Designing a nanobody against a Streptomyces ankyrin repeat protein

The target was an ankyrin repeat domain-containing protein from an unclassified Streptomyces, and the sequence used may be only one domain of it. The site was a largely helical surface, with hydrophobic side chains bordered by charged ones.

Target sequence: MARPPPRDRPGDPHPGGGRGRPDGPLRRSTRRDPDLHEAAALGLLDRVAEFLAAGSVPADELTAAFWSACHGGQLSTARYLLSERVDLDWIGYGAATPLDIALTSRNEDLIAWLRTVGAPTRAELPPA

Starting nanobody (VHH), 112 residues: EVQLVESGGGLVQAGGSLRLSCVASGITIKDHNMAWYRQPPGNERDWVATIYEDMLFYADSVKGRFTVSRDNAKNTLYLQMNSLEPEDTATYYCWDKNNDIWGQGTLVTVSS

Folding the sequences together gives this model.
């Protein structure tokens, strides 16, 4: 029986410049706590690790986060998310696999790495 | 049989440093997803740091003060803890996520 995961509650979050705007009457809100998919797309590795450490993330959320990291061109984040069980063949928004959406990022290192781990384009998948 | 054994804990004054070790046996930890957690007295276990392949991640509360590393030749995970604060007082555990195995922990006490 696996032990329950420890709580993910760091003592104090990094103050994102946080409340940063001392005076901005129409400022947009500062992003201090992105959700998992936002963090993945933005390459915020420490946030992604914090989400995964907080407990079980459903498999479909892990796969969607992996896709989002590929969309954002975020190689290191995609590599970390692959340490979880993600579906490399998953067809996401725009009928795109993770490799398909990574191709729109033009991040050549990410694309090459995805090939190394066996990620397919949609055209390479067997017919449904 | 897989076993993780932590060591290096002890009493240290605030501002001091300690280096924790986590020696693995029965498995090779190279490239594994491994983490340090800590459990302060009377509290739940909190995430501290993770290493996966060559990538390193840290909780905000320790970023810039703690460094996780791995020596594959010695099959050992390390946590270098600098600028220690009394709030770092806890039992520190290593975890091999690939095998879901925890060590028994090593106590760190930081006095003011």
């Amino acid at each position: 029986m696996a032990r329950p995961p420890p709580r993910d509650r760091p003592g104090d979050p990094h103050p994102g410049g946080g409340r940063g705007r001392p005076d901005g009457p129409l400022r947009r809100s500062t992003r201090r706590d992105p959700d998992l998919h936002e963090a993945a797309a933005l390459g915020l590795l420490d946030r992604v690790a914090e989400f995964l450490a907080a407990g079980s993330v459903p498999a479909d959320e892990l796969t969607a986060a992996f896709w989002s990291a590929c969309h954002g061109g975020q190689l290191s984040t995609a590599r970390y998310l692959l340490s979880e069980r993600v579906d490399l063949d998953w067809i996401g928004y725009g009928a795109a696999t993770p490799l398909d959406i990574a191709l729109t990022s033009r991040n050549e290192d990410l694309i090459a790495w995805l090939r190394t781990v066996g990620a397919p384009t949609r055209a390479e998948l067997p017919p449904a | 049989e897989v076993q993780l054994v932590e060591s290096g804990g002890g009493l240290v004054q605030a501002g001091g440093s300690l280096r924790l070790s986590c020696v693995a046996s029965g498995i090779t930890i190279k490239d594994h997803n491994m983490a340090w957690y800590r459990q302060p007295p009377g509290n739940e276990r909190d995430w501290v740091a993770t290493i996966y392949e060559d990538m390193l991640f840290y909780a905000d509360s320790v970023k810039g003060r703690f460094t996780v590393s791995r020596d594959n030749a010695k099959n050992t995970l390390y946590l270098q803890m600098n600028s220690l604060e009394p709030e770092d007082t806890a039992t520190y555990y290593c975890w091999d996520k690939n095998n879901d195995i925890w060590g028994q922990g090593t106590l760190v006490t930081v006095s003011s």

Numbering ran sequentially along each chain, without an antibody scheme. Every structure and every verdict on binding came from prediction, and none was measured.

In the starting model, the binder's CDR2 lay across target Leu45, Ala49, Ser76, Arg79, Tyr80 and Ser83, with further contacts from CDR1, CDR3 and the framework. Each mutant was made from, and compared with, the best design so far, called the parent. All edits were in the binder.

1. The first mutant carried p.Asp54Gln in CDR2 and p.Asp100Met in CDR3. Asp54 had formed a salt bridge with target Arg79, while Asp100 only grazed target Arg3. Following these edits, predicted binding was reduced, and the starting design remained the parent. No reliable pose emerged. Losing the charge opposite Arg79 was a plausible cause, though the two edits were not separated.

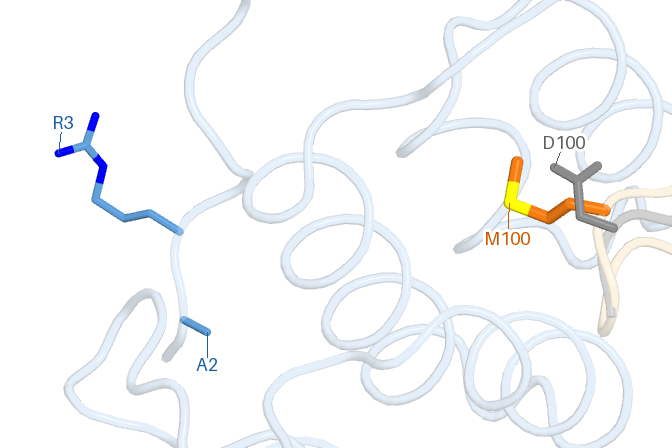
Close-up of p.Asp100Met near target Ala2 and Arg3, with the old side chain gray, the new one orange and target residues blue. Throughout, dashed lines are the polar contacts of just the one model drawn; some don't hold up in repeat predictions, and the text doesn't count them.

2. Next came p.Tyr52Phe and p.Met55Leu, both in CDR2. Tyr52 had rested against target Arg79, Tyr80 and Ser83, and Met55 against target Ser76, Arg79 and Tyr80. When both were introduced, the modelled complex was tighter, and this mutant became the parent. The binder shifted, leaving Phe52 on target Tyr80 and Ser83, and Leu55 on target Ser76 and Arg79. Shedding a hydroxyl or using a less flexible side chain may have suited this patch, but neither edit could be credited alone.

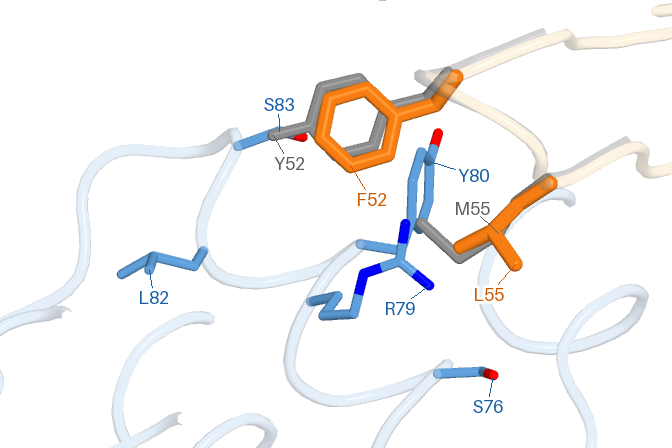
Close-up of p.Tyr52Phe and p.Met55Leu with target Ser76, Arg79, Tyr80 and Ser83.

3. This mutant combined p.Asn33Glu in CDR1 with p.Phe57Met in CDR2. Asn33 had hydrogen-bonded to target Ser83, and Phe57 had lain against target Leu45, Ala49 and Tyr80. Compared with the parent, the pair was predicted to reduce affinity greatly, and it was dropped. The binder could not be placed with confidence, and either the added charge or the missing ring might have been responsible.

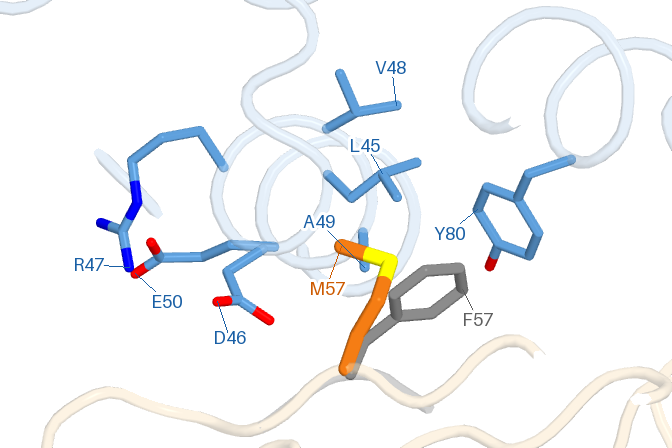
Overlay of p.Phe57Met among target Leu45, Asp46, Ala49 and Tyr80.

4. The edits p.Leu55Gln and p.Tyr58Arg both fell in CDR2. Leu55 had touched target Ser76 and Arg79, and Tyr58 had made a backbone hydrogen bond to target Asp46. Probably, by the prediction, they left the binder holding the target far less tightly, so the parent stood. The new contacts were uncertain. A polar amide may have replaced leucine poorly, whereas a backbone bond need not depend on the side chain.

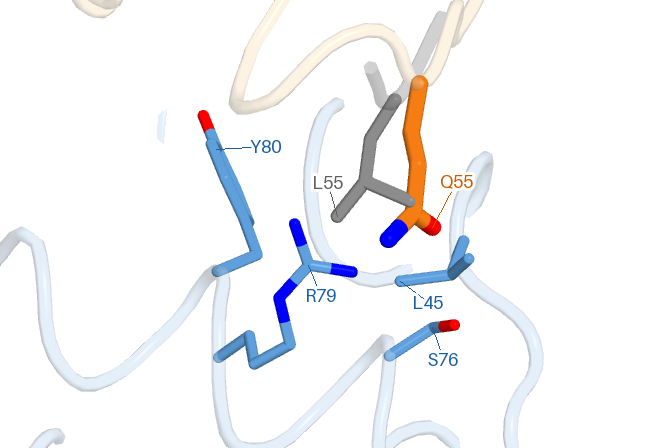
Overlay of p.Leu55Gln near target Leu45, Ser76, Arg79 and Tyr80.

5. Here p.Asp54Ser and p.Tyr58His altered the CDR2 partners of target Arg79 and Asp46, respectively. Following the two edits, computed binding was reduced, and neither was kept. No dependable pose was found. As in the first mutant, an acid facing Arg79 had gone, which suggested that its salt bridge mattered without proving it.

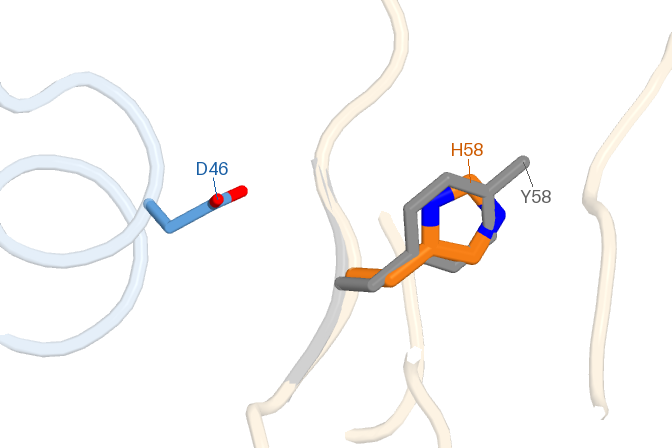
Overlay of p.Tyr58His beside target Asp46.

6. The pair p.Phe52Leu and p.Leu55Arg replaced the ring on target Tyr80 and Ser83 and the leucine on target Ser76 and Arg79. When they were introduced, the predicted complex was far weaker, and the parent was retained. With the pose unresolved, two explanations remained plausible: arginine could have repelled target Arg79, and leucine lacked a flat face to offer target Tyr80.

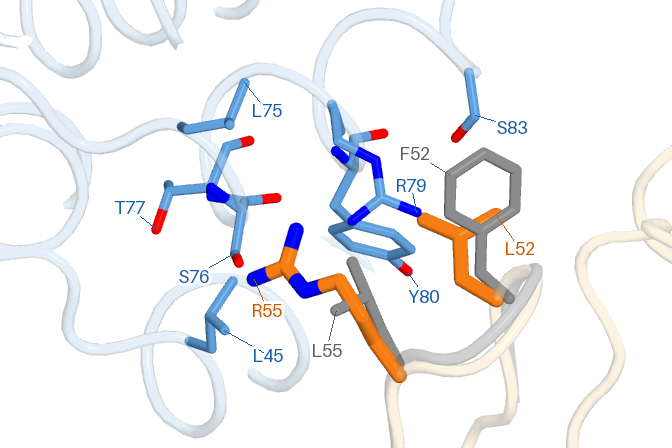
Overlay of p.Phe52Leu and p.Leu55Arg with target Ser76, Arg79, Tyr80 and Ser83.

7. The edit p.Asn33Glu was then made alone, replacing the CDR1 amide bonded to target Ser83. Relative to the parent, it was predicted to reduce affinity sharply and was discarded. There was no trustworthy pose, but a new carboxylate near target Glu84 could have been repelled. This edit sufficed to account for the third mutant's loss, leaving the effect of p.Phe57Met unknown.

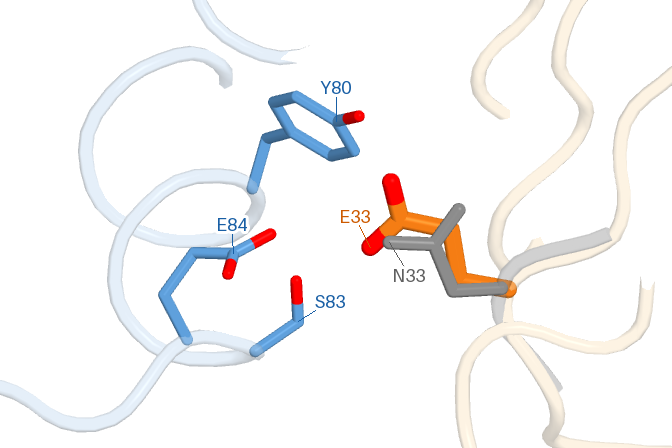
Overlay of p.Asn33Glu near target Tyr80, Ser83 and Glu84.

8. This mutant joined p.Phe52Gly to p.Ile101Leu in CDR3. Phe52 had leaned on target Tyr80 and Ser83, while Ile101 had no lasting contact. The edits were expected to leave the binder attached far less tightly, and they were set aside. The model settled on no clear arrangement. Glycine removed the whole side chain and may have loosened CDR2, making it the likelier cause.

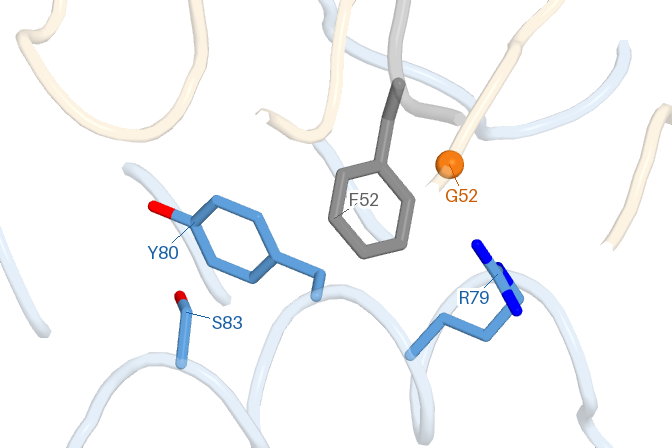
Close-up of p.Phe52Gly with target Arg79, Tyr80 and Ser83.

9. The next edits were p.Leu56Thr in CDR2 and p.Asn99Thr in CDR3. Leu56 had only brushed target Asp46, and Asn99 had made no consistent contact. Following these edits, predicted binding was enhanced, and both passed into the new parent. The pose moved, yet Thr56 still only brushed Asp46 and Thr99 found no steady partner. The contacts did not explain the gain.

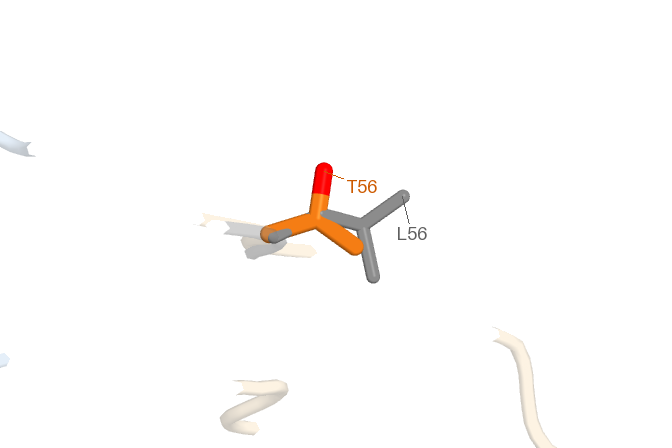
Close-up of p.Leu56Thr, with no target residue near enough to be drawn.

10. In CDR2, p.Phe52Ile and p.Tyr58Ser changed the residue against target Tyr80 and Ser83 and the one whose backbone bonded to target Asp46. When both were introduced, the modelled complex was much weaker, and the parent stayed. No pose was convincing. Isoleucine kept position 52 hydrophobic, hinting that shape mattered too, although the loss of Tyr58 might have contributed.

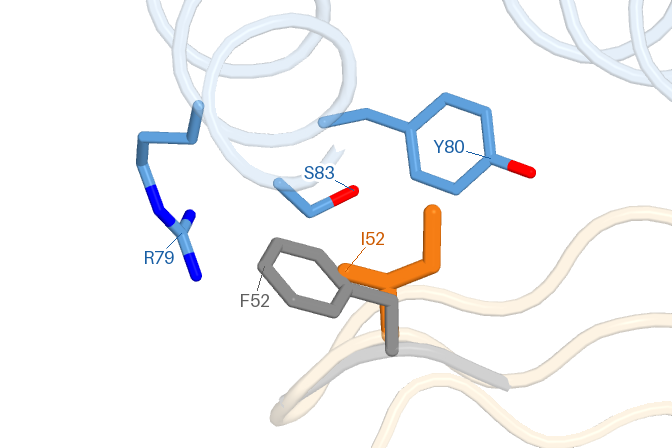
Overlay of p.Phe52Ile with target Arg79, Tyr80 and Ser83.

11. The edits p.Phe52Val and p.Glu53Gln affected neighbors in CDR2. Phe52 had contacted target Tyr80 and Ser83, and Glu53 had formed a salt bridge with target Arg79. Compared with the parent, they were predicted to lower affinity greatly and were not carried forward. The binder's placement was uncertain. Valine offered less surface and glutamine no charge, so packing and attraction may both have suffered.

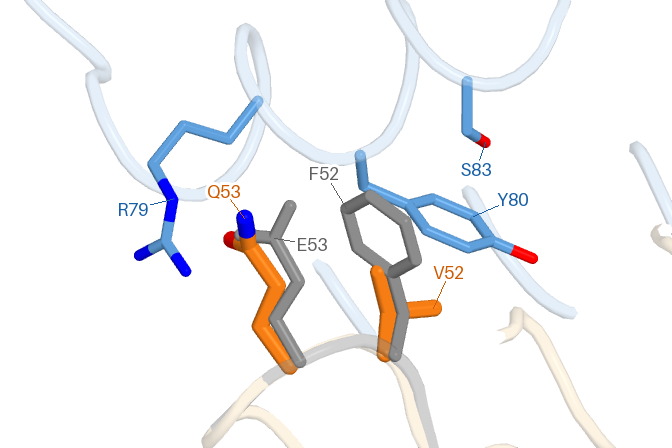
Overlay of p.Phe52Val and p.Glu53Gln near target Arg79, Tyr80 and Ser83.

12. This mutant carried p.Asp54Asn and p.Phe57Glu. Asp54 had paired with target Arg79, and Phe57 in this parent had touched target Leu45, Asp46, Ala49 and Tyr80. Probably, as computed, the edits left the binder gripping far less tightly, and both were dropped. No reliable contacts could be read. Besides the lost charge at position 54, a carboxylate in a hydrophobic patch beside target Asp46 was likely to be costly.

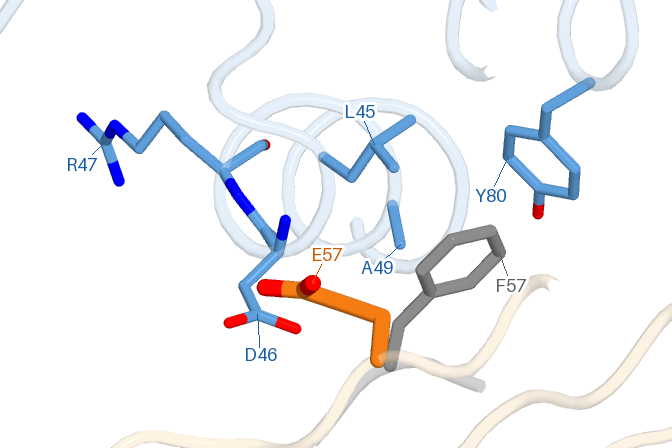
Overlay of p.Phe57Glu among target Leu45, Asp46, Ala49 and Tyr80.

13. The edit p.Phe57Met was made alone, replacing the ring against target Leu45, Asp46, Ala49 and Tyr80. Following it, predicted binding was greatly enhanced, and the mutant became the parent. Met57 kept the contacts with target Leu45, Ala49 and Tyr80 but not Asp46, and in the shifted pose binder Leu55 also reached target Leu45. A flexible, unbranched hydrophobic chain may have let CDR2 settle more closely. In the third mutant, built on an earlier parent, p.Asn33Glu had probably masked any such benefit.

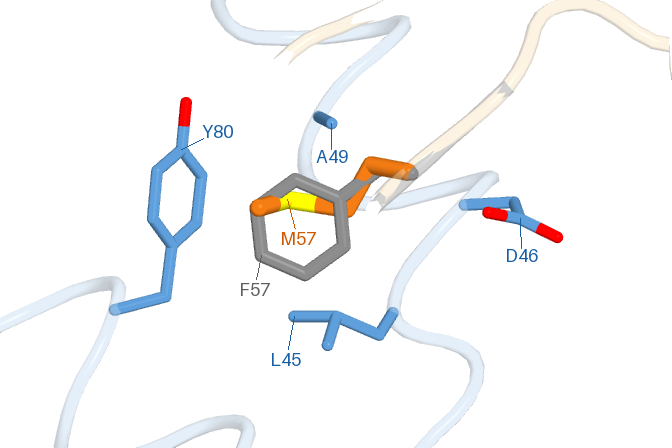
Overlay of p.Phe57Met with target Leu45, Asp46, Ala49 and Tyr80.

14. Next were p.Asn33Lys and p.Tyr58Leu. Asn33 now only skimmed target Tyr80, Ser83 and Glu84, and Tyr58 retained its backbone bond to target Asp46. When the edits were introduced, the predicted complex was weaker, and the parent was kept. Lys33 lay on target Tyr80, hydrogen-bonded to Ser83 and formed a salt bridge with Glu84, while Leu58 preserved the backbone bond. However, binder Thr50 lost its contact with target Tyr80, and binder Asp60 came near the like charge of target Glu50. These costs may have outweighed the local gains.

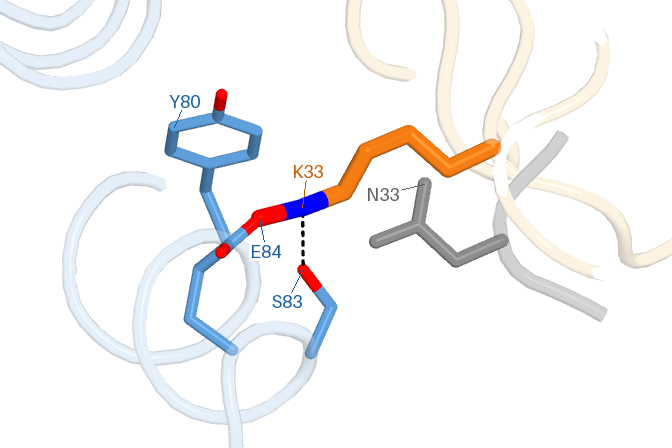
Close-up of p.Asn33Lys with target Tyr80, Ser83 and Glu84.

15. The single edit p.Met57Ile changed the side chain lying on target Leu45, Ala49 and Tyr80. Against the parent, it was predicted to reduce affinity greatly, so methionine stayed. Ile57 touched the same residues plus target Asp46, and the pose shifted. Like phenylalanine, isoleucine was bulkier near the backbone and less pliable than methionine, and it may have crowded Asp46.

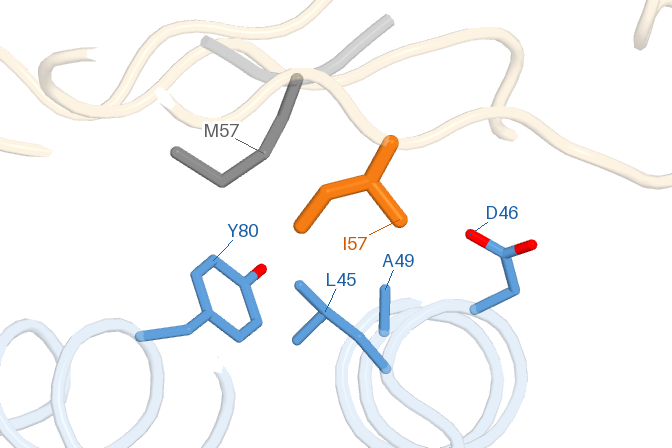
Close-up of p.Met57Ile among target Leu45, Asp46, Ala49 and Tyr80.

16. This mutant combined the reversion p.Phe52Tyr with p.Lys97Tyr in CDR3. Phe52 had rested on target Tyr80 and Ser83, and Lys97 had formed a salt bridge with target Glu84. The pair was expected to leave the binder bound far less tightly and was not retained. No clear pose resulted. Since the starting design had accommodated Tyr52, the lost salt bridge was a reasonable suspect, though the restored hydroxyl could have added to the cost.

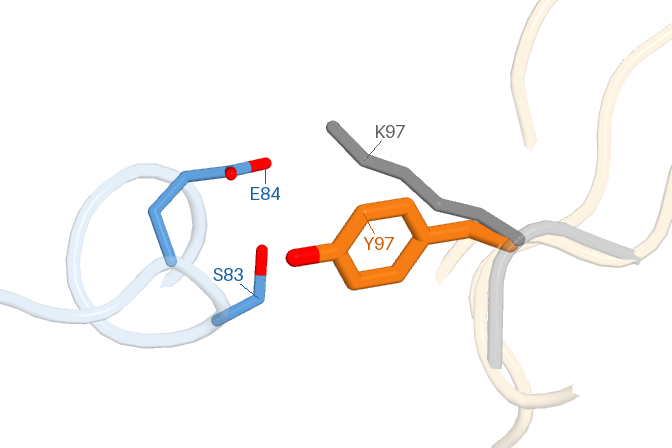
Overlay of p.Lys97Tyr beside target Ser83 and Glu84.

17. The edits p.Phe52Ser and p.Ile101Leu replaced the ring on target Tyr80 and Ser83 and a CDR3 residue without a regular partner. Following them, computed binding was greatly reduced, and the parent stood. The pose was again uncertain. Small, polar serine probably could not replace the ring's packing, although p.Ile101Leu was never tested alone.

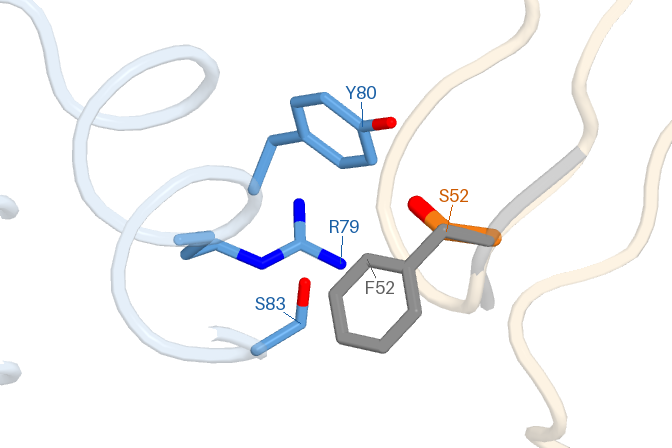
Overlay of p.Phe52Ser with target Arg79, Tyr80 and Ser83.

The best design overall was the thirteenth mutant, carrying p.Tyr52Phe, p.Met55Leu, p.Leu56Thr, p.Phe57Met and p.Asn99Thr. It was predicted to bind far better than the starting nanobody, and its interface was modelled with confidence.

Final sequence: EVQLVESGGGLVQAGGSLRLSCVASGITIKDHNMAWYRQPPGNERDWVATIFEDLTMYADSVKGRFTVSRDNAKNTLYLQMNSLEPEDTATYYCWDKNTDIWGQGTLVTVSS

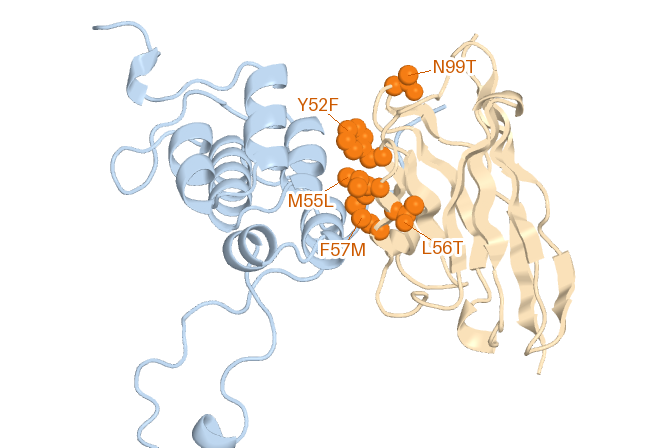
The whole final complex, with the target pale blue, the binder pale orange and side chains that differ from the start as orange spheres.

For this target, the predictions favored a hydrophobic CDR2 surface of a particular shape: Phe52 on target Tyr80 and Ser83, Leu55 on target Leu45, Ser76 and Arg79, and Met57 on target Leu45, Ala49 and Tyr80. The evidence was cleanest at position 57, where single edits placed flexible methionine above both phenylalanine and isoleucine. Binder Thr50 and Trp47 extended the packing, while Thr56 and Thr99 were favored together for no evident reason.

Around that center, the favored design matched charges. Binder Glu53 and Asp54 faced target Arg79, and binder Asp60, Lys63, Lys97 and Asp100 paired with target Arg47, Asp46, Glu84 and Arg3, respectively. The backbone of binder Tyr58 bonded to target Asp46, and framework Arg45, Trp102 and Gln104, which were never varied, met the target's N-terminal segment.

The predictions argued directly against glutamate at binder position 33 and isoleucine at 57. Less certainly, because the edits came in pairs, they argued against losing the ring at 52, placing polar or charged side chains at 55 or an acid at 57, replacing Tyr58, and removing the charges at 53, 54 or 97. They favored a good fit across the whole interface over extra contacts at any one residue.